# Minibinder substitutions against a thioredoxin-like protein

The target is "Similar to Thioredoxin acc. no. Q8CPL5", from Pyronemataceae.

Target sequence: MLTPLRPSLRLALRATATATRGFSSTPTPAAVRIFDPITRRDDFHTTTRLATTANTPLIAFWTASFCPSCRSIKPKIMEYLENRDEGLPDIMFCEVELDAQGGNVAELGGRYMISTLPTLLSFQRGEPVQDSRWTDIRAMSKKERIAEWIEEQAKGKGATGNISFGGLFR

Starting minibinder sequence: MDELFEEYLEELIEEGYGEELLRRNPEARRELRRLYREQKERGGAPTSREDFRKFVAFRVDQIVRMYEEEGARRQ

Backbone model:
Amino acid sequence: MLTPLRPSLRLALRATATATRGFSSTPTPAAVRIFDPITRRDDFHTTTRLATTANTPLIAFWTASFCPSCRSIKPKIMEYLENRDEGLPDIMFCEVELDAQGGNVAELGGRYMISTLPTLLSFQRGEPVQDSRWTDIRAMSKKERIAEWIEEQAKGKGATGNISFGGLFR
Amino acid sequence: MDELFEEYLEELIEEGYGEELLRRNPEARRELRRLYREQKERGGAPTSREDFRKFVAFRVDQIVRMYEEEGARRQ
Repeated sequence: MLTPLRPSLRLALRATATATRGFSSTPTPAAVRIFDPITRRDDFHTTTRLATTANTPLIAFWTASFCPSCRSIKPKIMEYLENRDEGLPDIMFCEVELDAQGGNVAELGGRYMISTLPTLLSFQRGEPVQDSRWTDIRAMSKKERIAEWIEEQAKGKGATGNISFGGLFR
Repeated sequence: MDELFEEYLEELIEEGYGEELLRRNPEARRELRRLYREQKERGGAPTSREDFRKFVAFRVDQIVRMYEEEGARRQ
């Protein structure tokens, strides 16, 4: 039963060596990580934990299949994210499908007080940034407003540019 | 507007969606109507029969959870 003195340290060194194995491809992803749509509560928790570990803002786009505005706005968000400048601060993004079956995702709607759809809400270190909550569908349909809101979250400061309380200023 | 909502809701109840809750609980129907109006005001309400069925199924499930939670807590 005698084990080496530091097996966890040896595993860490091998993991580092494995990371350099990606030499044949650029290790530089776009400045945004886009997750598959969340259809299970546990997957949202895992995603939040990944963002927390990476000290990276997580933007959650809350939707349901019955929501026409969700379907019309999603492509505009994805277009911005997919064409986002790589020099900007890192962010993470996920859609949360609240009406997904079998994954208990609907419970998250109550937990984060998602009362209307779509809603954009930013998370920092596992916690929702309440001032970031955005439910104005008309503004959210405008690409320049989407870009502006996303980059406010990317700064990691929540609401910026205006002196405000409660996220009332959009 | 509200007439179409009520028509679709009655059709779903006849098909068995939330039948006991919605027939027996006027408060549950009022809450569902409130949620529909709130969503419609913001521009994200369902616009097709298929989307309406999904909306109702989702919101009924939400309402049931709220009533079960209130029953355990308030009484």

Every structure and every binding outcome below was computed; no affinity was measured in the laboratory.

## Round 1: R59Q + G71A

R59Q + G71A, both in the binder's helix 4, was flagged as a predicted no-op for affinity, so the starting sequence stayed as the working design. The model gave no reliable placement of the binder on the target, before or after. R59Q removed a positive charge and G71A added a methyl group, but with no dependable contacts to compare, the result has no structural explanation.

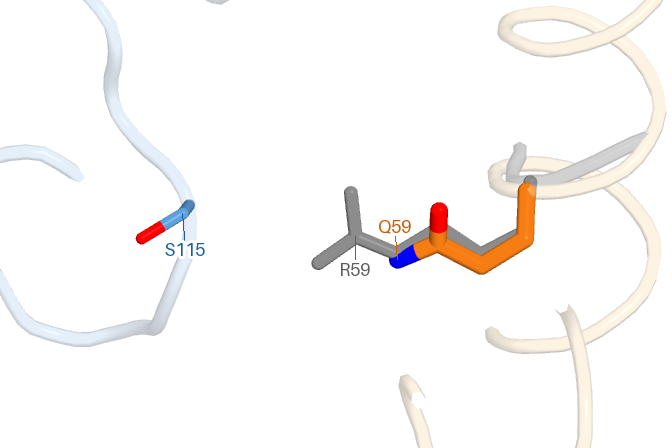
Close-up of binder substitution R59Q near target residue S115, with the old side chain gray, the new one orange and the target's residues blue. In every panel, a dashed line is a polar contact in that particular model; only those that persist from model to model count as bonds in the text.

## Round 2: E31L + R42Q

One would expect the E31L + R42Q variant to bind the target about as tightly as the working design, which was kept. Both residues sit in the binder's helix 3. The pair swapped a negative charge for a greasy side chain and a positive charge for a neutral polar one. The placement was again unreliable on both sides of the comparison, so the contacts cannot say why little changed.

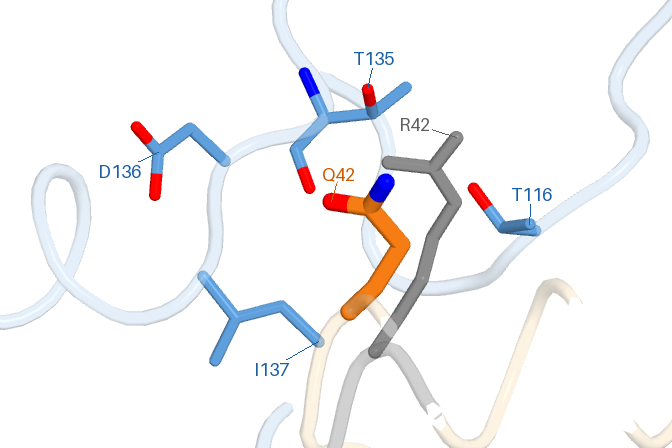
Close-up of binder substitution R42Q with target residues T116, T135, D136 and I137.

## Round 3: Q39H + A45V

The complex between the target and the Q39H + A45V variant was predicted to bind less tightly than the working design, and neither substitution was kept. Q39 lies in helix 3 and A45 in the loop that follows it. The change put an aromatic, partly ionizable ring at 39 and a bulkier nonpolar group at 45. Without a trustworthy interface in either model, the drop goes unexplained, and the two changes cannot be separated.

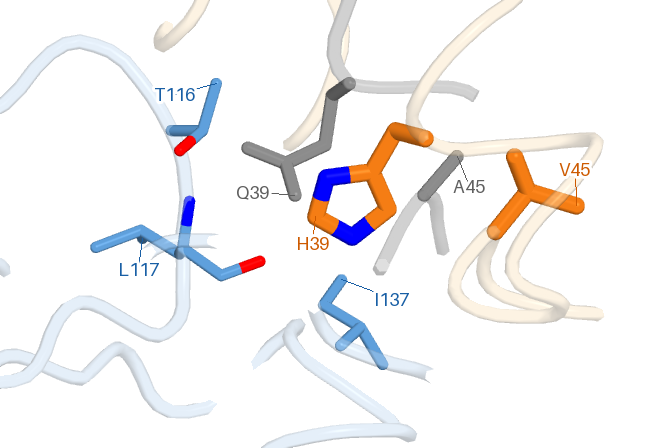
Close-up of binder substitutions Q39H and A45V with target residues T116, L117 and I137.

## Round 4: L35F + A45L + F55Y

L35F + A45L + F55Y was flagged as a predicted affinity gain, and all three substitutions were carried forward. The earlier design had no dependable contacts. In the new model, F35 in helix 3 lay against the target's S115, L45 in the loop grazed the target's P68, and Y55 in helix 4 rested on the target's F66. A plausible reason is that larger nonpolar and aromatic side chains gave the binder more surface to bury, though the three shares are unknown.

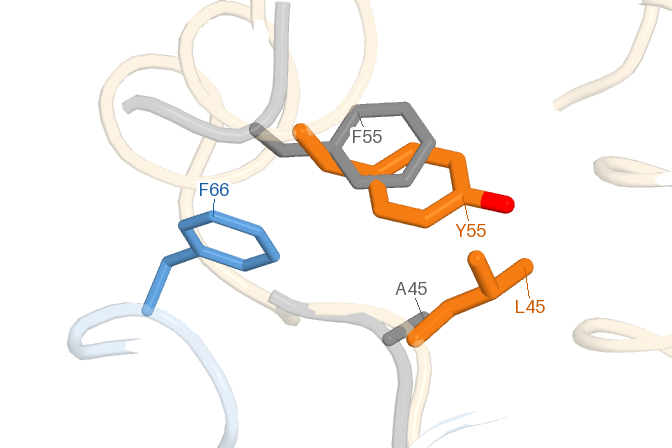
Close-up of binder substitutions F55Y and A45L with target residue F66.

## Round 5: E41D + R42Q

One would expect the E41D + R42Q variant to bind the target far more tightly than the working design, and both substitutions were adopted. Residue 41, near the end of helix 3, made no lasting contact as either glutamate or aspartate. R42 had sat against the target's T116 and T135 and hydrogen-bonded to T135; Q42 kept the packing but not the hydrogen bond. The listed contacts therefore do not account for so large a gain, and the pair was not split. R42Q had also appeared in round 2, without benefit, on a design that lacked a reliable placement.

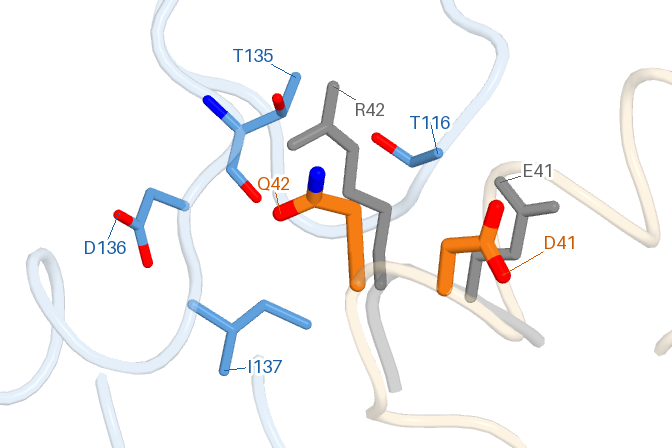
Close-up of binder substitutions R42Q and E41D with target residues T116, T135, D136 and I137.

## Round 6: G44N + F58I + M66F

The complex between the target and the G44N + F58I + M66F variant was predicted to bind far less tightly than the working design, which stayed unchanged. Before, G44 in the loop lightly met the target's P68, S69 and I137; F58 in helix 4 covered the target's F66, L98, D99 and L117; and M66, further along that helix, sat on the target's G110. Afterwards the model offered no reliable placement. Loss of the aromatic ring at 58 may have contributed, but the three changes came together.

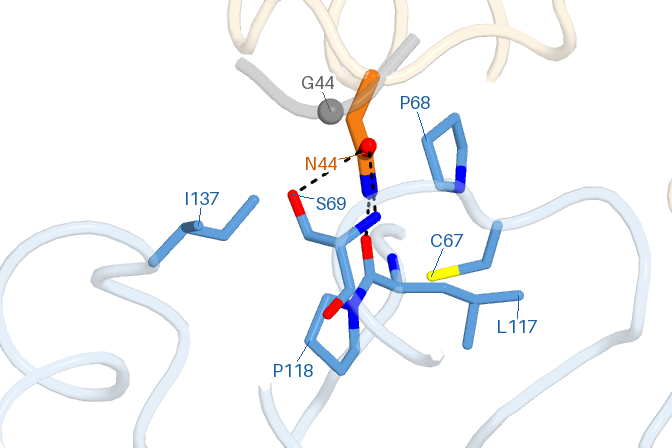
Close-up of binder substitution G44N with target residues C67, P68, S69, L117, P118 and I137.

## Round 7: Q42H + Y55K

Q42H + Y55K was flagged as a large predicted affinity loss and was not kept. In the working design, Q42 lay along the target's T116 and T135, while Y55 rested on the target's F66. The variant had no dependable placement, so neither contact could be traced. Lysine at 55 lacks the aromatic ring that had faced F66, which may be part of the reason; the share owed to histidine at 42 is unknown.

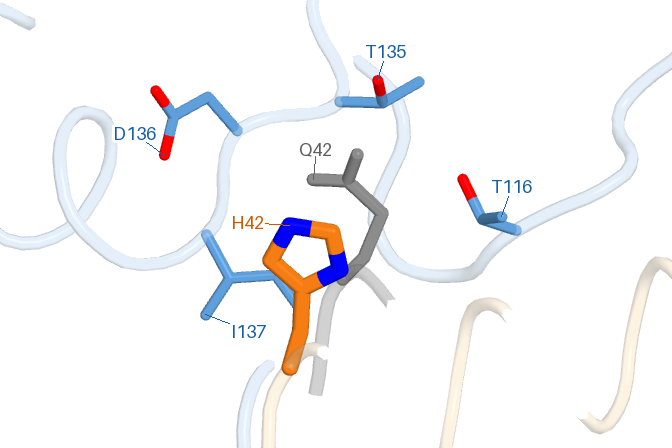
Close-up of binder substitution Q42H, with the variant laid onto the earlier design's pose, near target residues T116, T135, D136 and I137.

## Round 8: Y55W + F58Y

One would expect the Y55W + F58Y variant to bind the target far more weakly than the working design, so Y55 and F58 remained. W55 still rested on the target's F66. Y58 kept its packing against the target's F66 and L98 but lost D99 and L117. The added hydroxyl at 58 may have suited this largely nonpolar pocket poorly, although the larger tryptophan could equally have played a part.

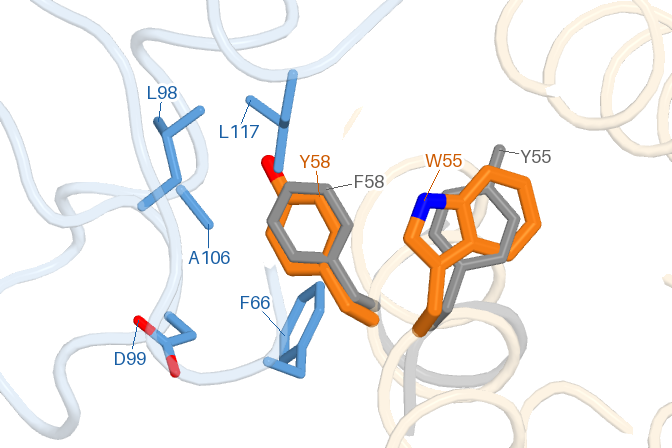
Close-up of binder substitutions F58Y and Y55W with target residues F66, L98, D99, A106 and L117.

## Round 9: E38D + L45S + D51S

The complex between the target and the E38D + L45S + D51S variant was predicted to bind far less tightly than the working design, and none of the three was kept. E38 in helix 3 had hydrogen-bonded to the target's S115, L45 had brushed the target's P68, and D51 in helix 4 had sat against the target's F66. No reliable placement remained afterwards. Aspartate keeps glutamate's charge but is shorter, so it may have reached S115 less well; the other two changes confound that reading.

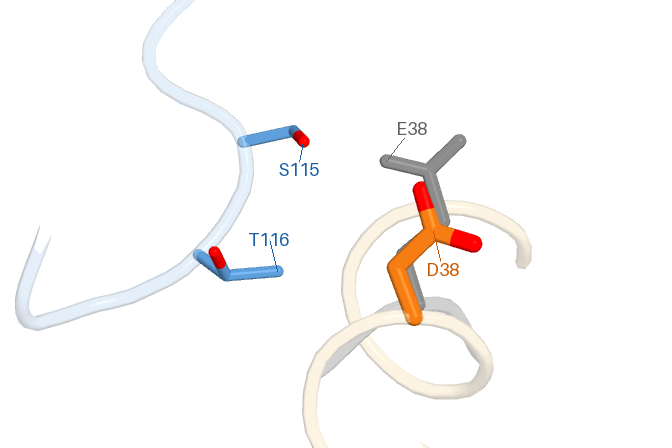
Close-up of binder substitution E38D with target residues S115 and T116.

## Round 10: Y55M

Y55M was flagged as a large predicted affinity loss, and Y55 stayed. This substitution was made alone, so the drop belongs to it. M55 still touched the target's F66, but elsewhere E38 lost its hydrogen bond to the target's S115, Q39 its packing on T116, and F58 its packing on L117. New contacts, including a hydrogen bond from the Q42 side chain to the backbone of the target's T135, did not make up for this. The likely reason is that methionine, though nonpolar, cannot replace tyrosine's aromatic ring against F66.

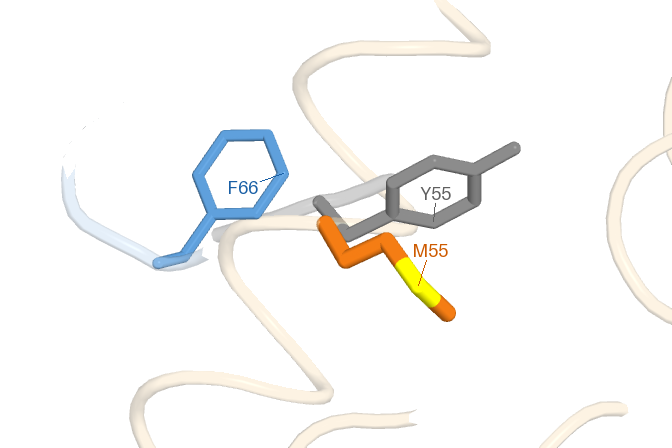
Close-up of binder substitution Y55M with target residue F66.

## Round 11: E69K

One would expect the E69K variant to bind the target more tightly than the working design, and K69 was carried forward. E69, late in helix 4, had sat against the target's E107 with two negative charges close together. K69 stayed against E107 and formed a salt bridge with it, at the price of lying near the positive charge of the target's R111. Turning a repulsion into an attraction is the probable source of the gain, and no other change clouds it.

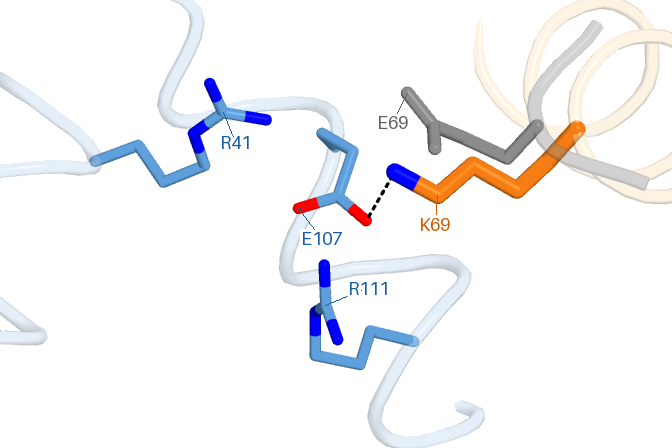
Close-up of binder substitution E69K with target residues R41, E107 and R111.

## Round 12: Q62M

The complex between the target and the Q62M variant was predicted to bind less tightly than the working design, so Q62 was retained. The Q62 side chain, in the middle of helix 4, had hydrogen-bonded to the backbone of the target's G109 and I114. M62 packed against G109 but made neither hydrogen bond. Methionine's side chain is a poor hydrogen-bonding partner, which probably explains the loss.

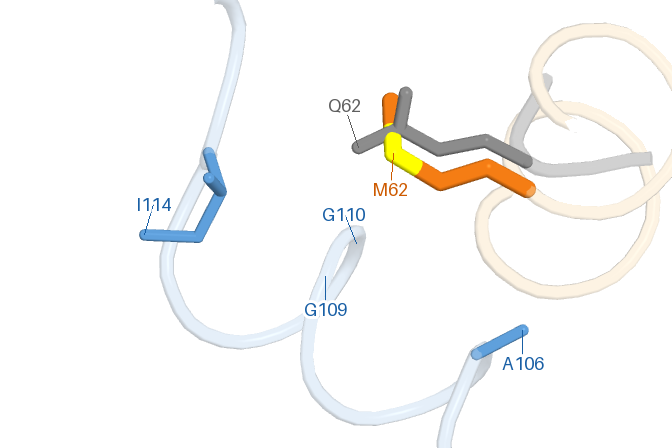
Close-up of binder substitution Q62M with target residues A106, G109, G110 and I114.

## Round 13: E31L + G71A

E31L + G71A was flagged as a predicted affinity gain, and both substitutions joined the working design. E31 in helix 3 had only skimmed the target's M113, and L31 made no lasting contact. Residue 71, near the end of helix 4, had none before or after. The contacts do not explain the improvement, nor can it be assigned to either change.

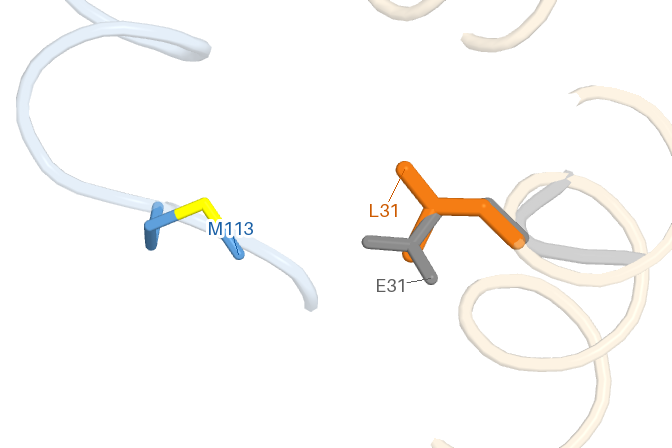
Close-up of binder substitution E31L with target residue M113.

## Round 14: R59Q + Q62M

One would expect the R59Q + Q62M variant to bind the target about as tightly as the working design, which was kept. The R59 side chain had hydrogen-bonded to the backbone of the target's I114 and S115; Q59 kept only the S115 bond. M62 lost its hydrogen bonds to G109 and I114 but packed on A106 and G109. Elsewhere, F35 lost M113 and E38 lost its bond to S115, while R65 exchanged a hydrogen bond to N104 for packing on E107. The new packing may have offset the lost polar contacts.

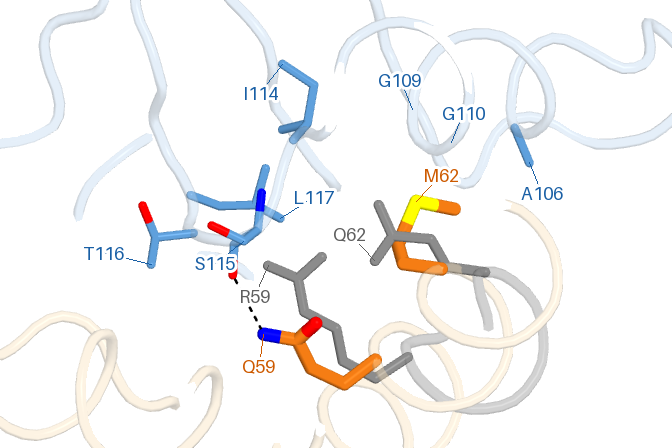
Close-up of binder substitutions Q62M and R59Q with target residues A106, G109, G110, I114, S115, T116 and L117.

## Round 15: L45F + K54V + K69I

The complex between the target and the L45F + K54V + K69I variant was predicted to bind far less tightly than the working design, and all three were dropped. F45 grazed the target's P68 much as L45 had, and V54 in helix 4 still met the target's F66. I69 touched E107 but could not form the salt bridge, and D51 lost its contact with F66. The missing charge pair probably contributed, though the three changes were not separated.

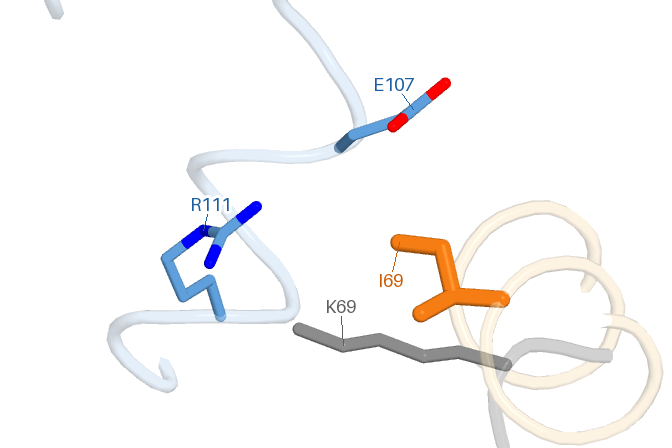
Close-up of binder substitution K69I with target residues E107 and R111.

## The final design

The overall best was the design from round 13, carrying E31L, L35F, E41D, R42Q, A45L, F55Y, E69K and G71A. It was predicted to bind far more tightly than the start, with a confidently modelled interface.

Final minibinder sequence: MDELFEEYLEELIEEGYGEELLRRNPEARRLLRRFYREQKDQGGLPTSREDFRKYVAFRVDQIVRMYEKEAARRQ

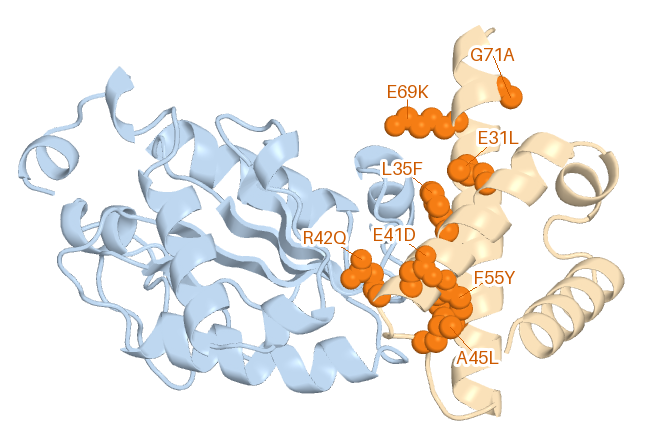
The whole final complex, with the target pale blue, the binder pale orange and the side chains that differ from the start shown as orange spheres.

## What this target wants from a binder

The predictions favor a helix 4 that covers the target's F66 with D51, K54, Y55 and F58. Position 55 has the clearest lesson: tyrosine was favored over methionine, while lysine and tryptophan appeared only in losing combinations. Phenylalanine looks best kept at 58, since isoleucine and tyrosine both came with large losses, though never alone.

Further along helix 4, the predictions favor polar side chains that reach the target's backbone: R59 toward I114 and S115, and Q62 toward G109 and I114. Q62M alone was unfavorable, yet paired with R59Q in a later design it was roughly neutral, so this preference is moderate. At 69, a positive charge facing the target's E107 was favored over a negative one; isoleucine there fell within a losing trio.

In helix 3, F35 against M113 and S115, E38 bonded to S115, Q39 along T116 and L117, and Q42 beside T135 and I137 make up the other half of the interface. The support there is weaker, because those positions were only ever changed in company. The predictions advise against placing negative charge by E107, giving up the aromatic ring at 55, or trading polar groups that hold the target's backbone for greasy ones without compensating contacts.